# Shaping a minibinder for an FeS cluster biogenesis domain-containing protein

The target was an FeS cluster biogenesis domain-containing protein.

Target sequence: MTAPEKVTGVELTEAAQQKASALLAQEGRDDLSLRIAVQPGGCAGLRYQLFFDDRSLDGDLVDEYEGVNLVVDRMSSPYLMGAKIDFADTIESQGFTIDNPNATGSCACGDSFS

Starting binder: SNYDFGKNANEILIAGIMYLHEADSAEEVEERYEEAREAFEEAIEAADEDSEEGKQLRKNFAIFEYAYEEFKEIKAEEEAQ

This is the structural model for those sequences.
């Protein structure tokens, strides 16, 4: 094993890893990570944001995957323990999804990445 | 307090974390922690220790303690500016 242990408490599925890595490769930048953030509000009482980010904030938790790093900030981390980021890729539907077992339901929070 | 922490392990965790998040100072985070901790401890005490709910409550309490330490530290850092 050559990668650090997962410390964010968030799982990035293989499908999500492959999609995020492909998007980053298209950008041609090596300074971006995949960030998930959460705050009170929105559907089911939590609002998720999933985006590529070039910032490194004090206390960020980082999990390294092949081709993409997952980053979670200190305020968001407690909300996301055990959450899973997946990617749906069907003819009729494409997008990142977030399944947080700590919330009463899943909210469609995989907004588009441009 | 009149805050509703909910009934099950996951409801208490999210409500507890949100309650801490809404605090305006490190001192308030600490005061709110004591209220939410009581809700957790009552639920843990009521649950069968070997049940899945009891095990989840104790795991969730550890997550809640982590949230408390982080939010208190963040608020204290903001106050020190």
């Amino acid at each position: 094993m050559t990668a650090p242990e997962k410390v964010t408490g968030v799982e990035l599925t293989e499908a999500a890893q492959q999609k995020a890595s492909a998007l980053l490769a298209q950008e041609g930048r090596d300074d971006l990570s995949l960030r998930i953030a959460v705050q009170p509000g929105g559907c089911a009482g939590l609002r998720y944001q999933l985006f590529f980010d070039d910032r490194s904030l004090d206390g960020d938790l980082v999990d390294e995957y092949e081709g993409v790093n997952l980053v979670v900030d200190r305020m968001s981390s407690p909300y996301l323990m055990g959450a899973k980021i997946d990617f749906a890729d069907t003819i009729e539907s494409q997008g990142f999804t977030i399944d947080n077992p700590n919330a009463t339901g899943s909210c469609a929070c995989g907004d588009s990445f441009s | 307090s009149n805050y509703d922490f909910g009934k099950n392990a996951n409801e208490i965790l999210i409500a507890g974390i949100m309650y801490l998040h809404e605090a305006d100072s490190a001192e308030e985070v600490e005061e709110r922690y004591e209220e939410a901790r009581e809700a957790f401890e009552e639920a843990i005490e009521a649950a069968d220790e070997d049940s899945e709910e009891g095990k989840q409550l104790r795991k969730n309490f550890a997550i809640f303690e982590y949230a408390y330490e982080e939010f208190k530290e963040i608020k204290a850092e903001e106050e020190a500016q």

All structures and binding changes described here were computed, and none was confirmed by measurement.

## Around the target's P78, Y79 and N102

The first candidate made the substitution K59R in the binder's third helix, where the lysine had no consistent contact with the target. Against the starting design, predicted binding was far weaker. No reliable bound arrangement emerged, so contacts could not explain why this charge-preserving swap cost so much.

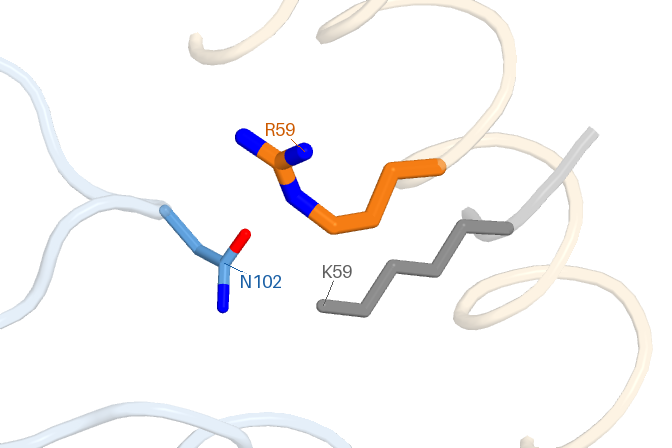
K59R near target N102, with the old side chain in gray, the new one in orange and the target residue in blue. Each close-up shows one of several predicted models, with close polar atoms joined by dashes; the text counts only contacts that most of the models share.

The next candidate was I17L+K59R. In the binder's first helix, I17 rested against target P78 and Y79. The pair was predicted to be beneficial and became the working design. L17 kept both contacts and added a backbone hydrogen bond to Y79, while R59 had no settled partner. Binder I63 also reached target P78, though binder Y66 lost target S77. Since K59R alone had fared badly, leucine made the difference in this background, perhaps because branching farther from the backbone suited both the helix and the two target rings.

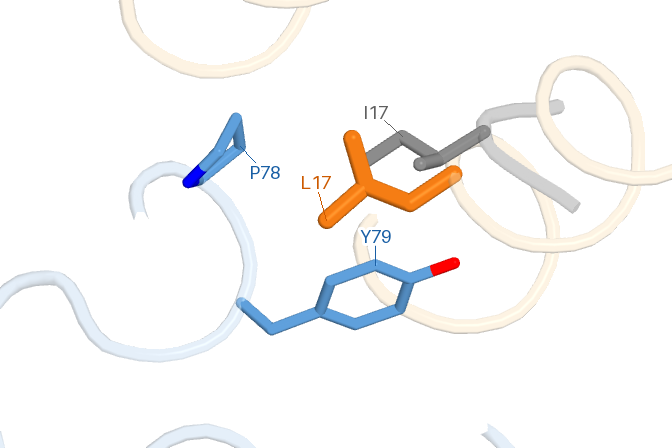
I17L beside target P78 and Y79.

H21Q+E52D+F71Y altered two of the binder's interface rings. H21 touched target P40 and M75 and hydrogen-bonded to Y79, F71 lay against target M75 and P78, and E52 had no regular partner. With these substitutions, predicted binding was greatly diminished, and they were dropped. The complex could not be modelled convincingly. Removing the histidine ring or placing a hydroxyl against a nonpolar patch might have been responsible.

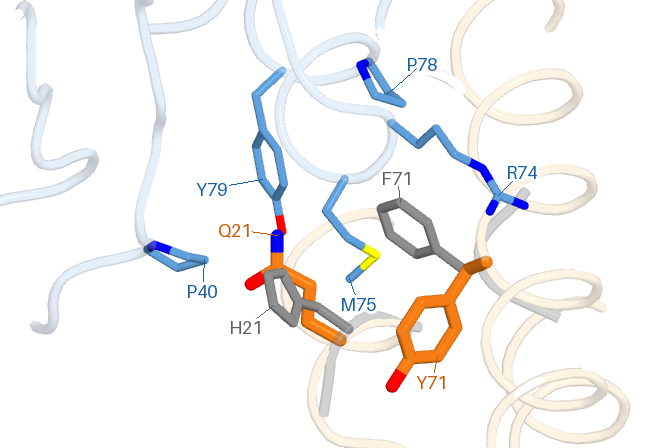
H21Q and F71Y overlaid on the earlier design's pose, with target P40, R74, M75, P78 and Y79.

I14M changed a first-helix residue that met target L46 and N102. After this substitution, the binder was expected to bind more tightly, and M14 was kept. Its partners were unchanged, so the longer, more flexible methionine may simply have fitted the same surface better.

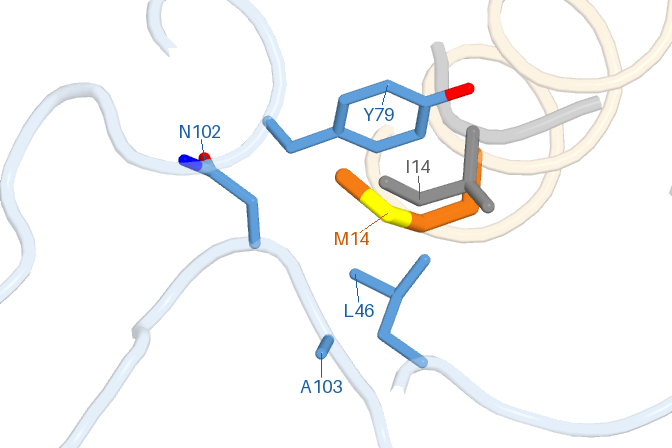
I14M among target L46, Y79, N102 and A103.

## The target's L46, R74 and P78

M18V+A67G+E77R changed binder residues that, respectively, touched target L46, sat against P78 and formed a salt bridge with R74. With all three in place, the binder was predicted to fall far short of the working design. It found no dependable placement on the target. Valine shortens a nonpolar side chain, glycine tends to destabilize helices and arginine could repel R74, so any of them could have contributed.

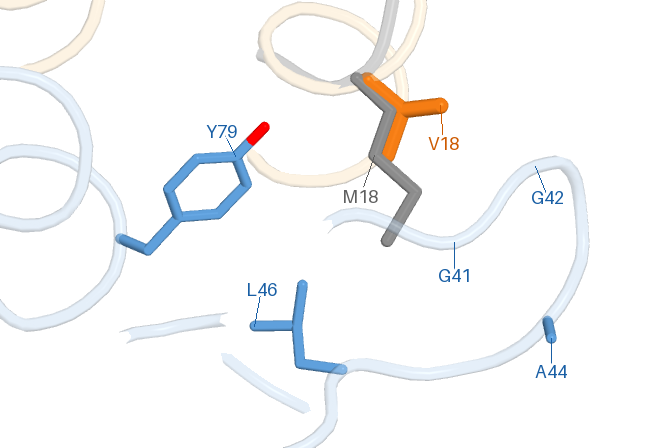
M18V overlaid on the earlier design's pose, near target G41, G42, A44, L46 and Y79.

E70V replaced a third-helix glutamate that formed a salt bridge with target R74. Compared with the working design, predicted binding was stronger, and the substitution was carried forward. V70 nestled against R74 and binder Y66 regained contact with target S77, although binder E73 also lost its salt bridge to R74. Arginine has a nonpolar stem as well as a charged tip, and covering it may have been worth more than crowding it with glutamates.

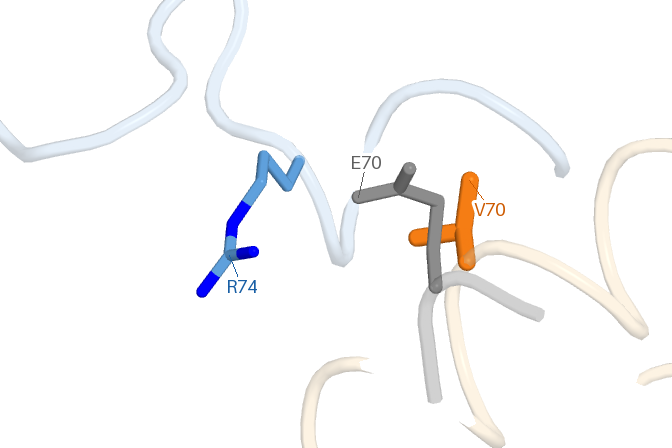
E70V next to target R74.

In A67L+F71M, both original binder residues touched target P78, and F71 also met M75 and Y79. The computed verdict was strongly detrimental, and the pair was set aside. No trustworthy complex was available to inspect. Leucine may have been too bulky for alanine's space, or methionine may have lacked the broad face of phenylalanine.

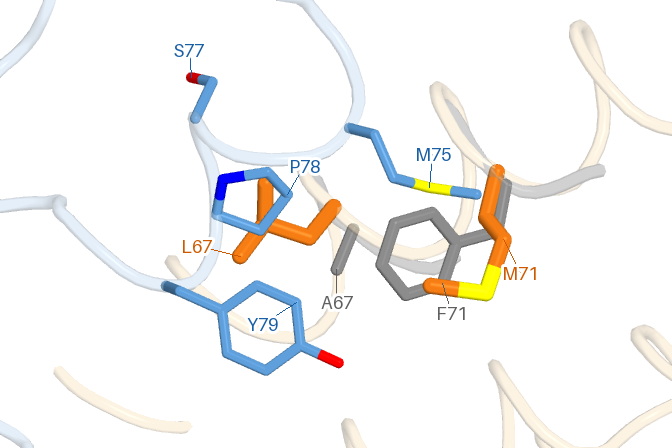
A67L and F71M overlaid on the earlier design's pose, with target M75, S77, P78 and Y79.

## The binder's periphery and position 17

E49P+Q56R+F64L changed one loop residue and two in the third helix, none in lasting contact with the target. In their presence, modelled binding was enhanced, and all three joined the working design. The new side chains made no lasting contacts either. However, binder N10 gained a hydrogen bond to the backbone of target A103, and binder M18 traded target P40 and G45 for L46. A subtle resettling of the helices could explain this, but no single substitution could be credited.

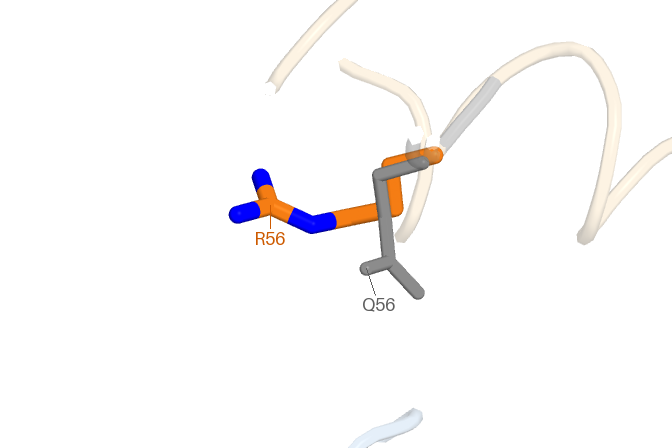
Q56R, with no target residue near enough to draw.

L17V returned to the binder leucine that lay against target P78 and Y79 and made a backbone hydrogen bond to the latter. After the change, the binder was predicted to bind more loosely, so leucine stayed. V17 still touched Y79 but lost P78 and the hydrogen bond. Binder M18 and I63 lost target L46 and P78, respectively, and binder V70 shifted from target R74 to P78. Like the original isoleucine, valine branches close to the backbone, and it is smaller still, so it probably filled this site less well.

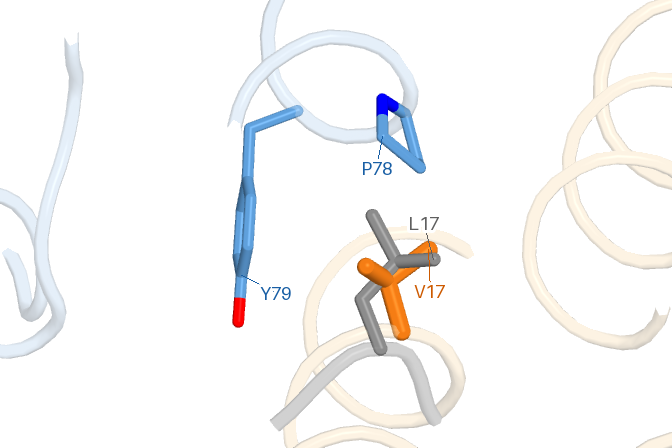
L17V beside target P78 and Y79.

## Outside the binder's contact face

D24E+K55R+E65R involved a loop position and two third-helix positions, all without regular target partners. With these in place, the binder roughly matched the working design in the prediction, and they were not adopted. The replacements also stayed unengaged, which probably explained why even a charge reversal mattered little.

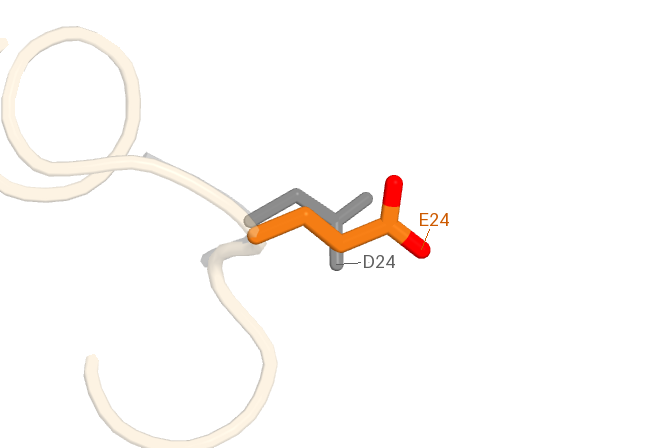
D24E, with no target residue within drawing range.

E42D shortened a second-helix glutamate that had no stable hold on the target. Against the working design, predicted binding was about equivalent, so E42 remained. Aspartate found no partner, and the backbone hydrogen bond between binder L17 and target Y79 disappeared. That suggested leucine's value lay more in packing than in this bond.

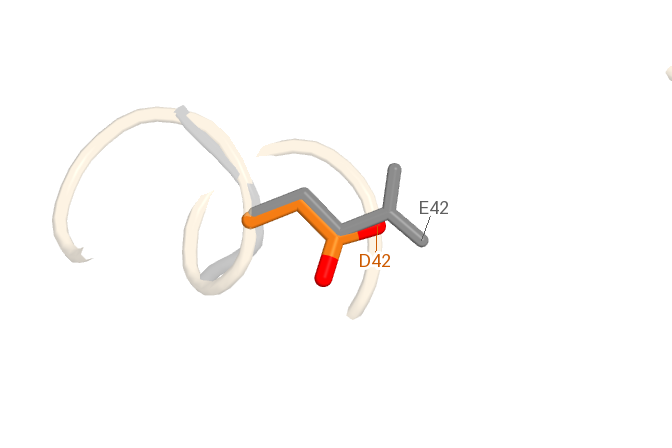
E42D, with no target residue close by.

E31R+E65R reversed two charges, on the second and third helices, where neither glutamate consistently met the target. The computed effect was inconsequential, and the pair was not kept. Neither arginine engaged the target, while binder M18 moved from target L46 to P40 at no apparent cost.

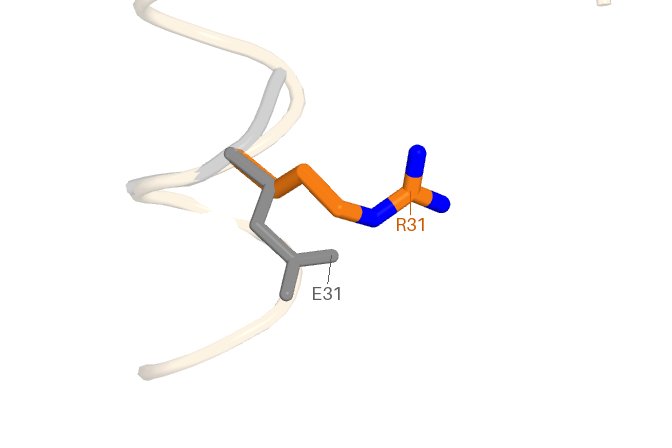
E31R, too distant for any target residue to be shown.

E38R reversed another second-helix charge with no persistent target contact. In its presence, predicted binding appeared unaffected, and the working design stood. The arginine remained unpartnered, and a new contact between binder M18 and target G45 seemingly added little.

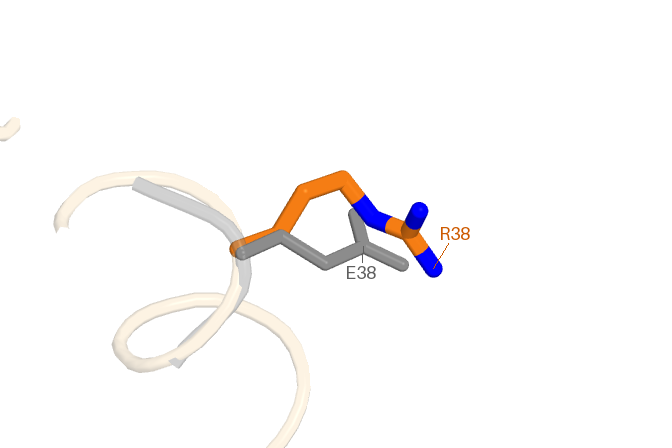
E38R, with no neighbouring target residue to display.

E22A+E45A trimmed glutamates on the first and second helices, neither of which regularly touched the target. Afterwards, the binder was expected to bind much as before, and the alanines were left out. They made no contacts of note, and binder M18 lost target L46, again suggesting that this particular contact was dispensable.

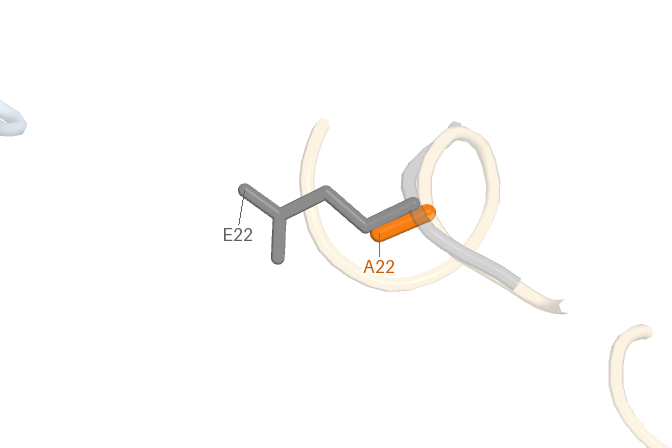
E22A, with no target residue close enough to include.

## The target's P78 and Y79 patch and its N102 loop

L17M+N60F+F71M spanned both contacting helices. Binder L17 met target P78 and Y79, N60 only grazed target N102, and F71 covered target M75 and P78. With these substitutions, the binder was predicted to underperform the working design by a wide margin, and they were discarded. No credible binding position emerged. Two flexible methionines might have loosened the packing around P78, or the new phenylalanine might have crowded N102.

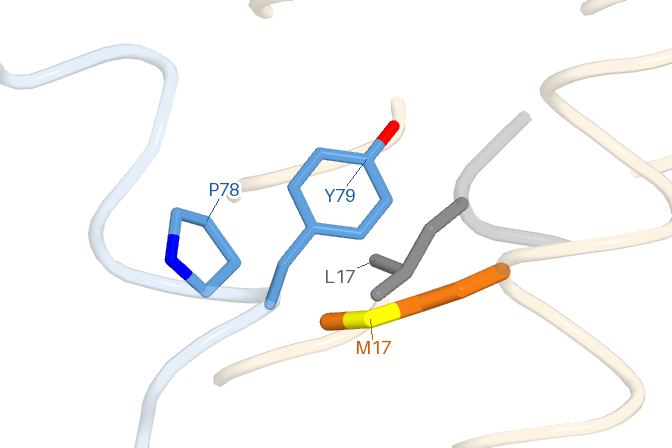
L17M beside target P78 and Y79.

N10L+L17V+R59L paired the change at binder L17, against target P78 and Y79, with changes to two polar residues. Binder N10 hydrogen-bonded to the backbone of target P101 and A103 and touched N102, A103 and T104. Binder R59 by now hydrogen-bonded to target N102 and the backbone of M81. Relative to the working design, predicted binding was far weaker, and no well-defined complex appeared. L17V had already been unfavorable alone, and leucine side chains cannot form hydrogen bonds, which probably deepened the loss.

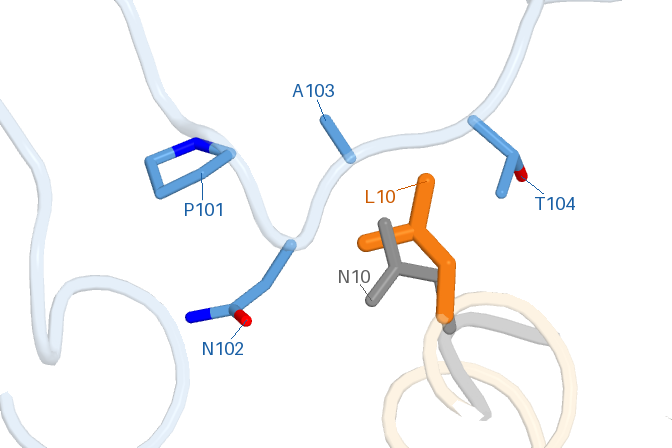
N10L beside target P101, N102, A103 and T104.

## The whole interface

The best design carried I14M+I17L+E49P+Q56R+K59R+F64L+E70V. It was predicted to bind far better than the starting design, with a confidently modelled interface.

Final binder: SNYDFGKNANEILMAGLMYLHEADSAEEVEERYEEAREAFEEAIEAADPDSEEGKRLRRNFAILEYAYEVFKEIKAEEEAQ

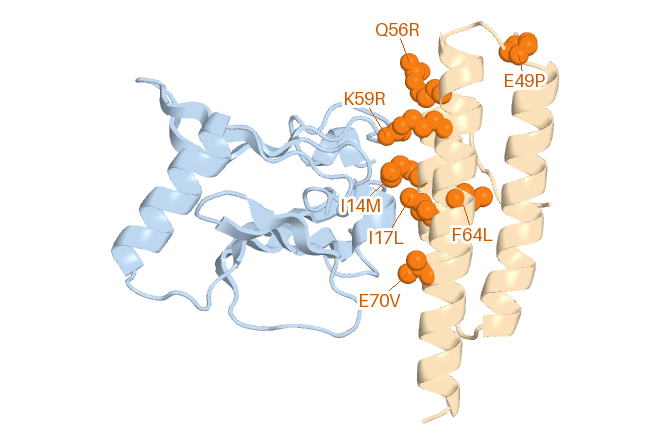
The final complex, with the target in pale blue, the binder in pale orange and side chains that differ from the start as orange spheres.

The predictions favored a close, largely nonpolar fit around target M75, P78, Y79 and M81. On the binder, that meant leucine at 17, supported by H21, I63, Y66, a small A67 and an aromatic F71. They preferred methionine to isoleucine at 14, facing target L46 and N102. At target R74 they preferred valine to glutamate at 70, with binder I74 packing alongside and E77 retaining a salt bridge. The target's P101 to T104 loop was held by hydrogen bonds from binder N10 and R59, although R59 was tolerated only in designs that had also replaced I17.

The predictions argued against valine at 17. They also disfavored combinations that removed the polar groups at 10 and 59, resized A67 or replaced H21 or F71, though those substitutions were never tested singly. Charge changes away from the contact face generally made little predicted difference.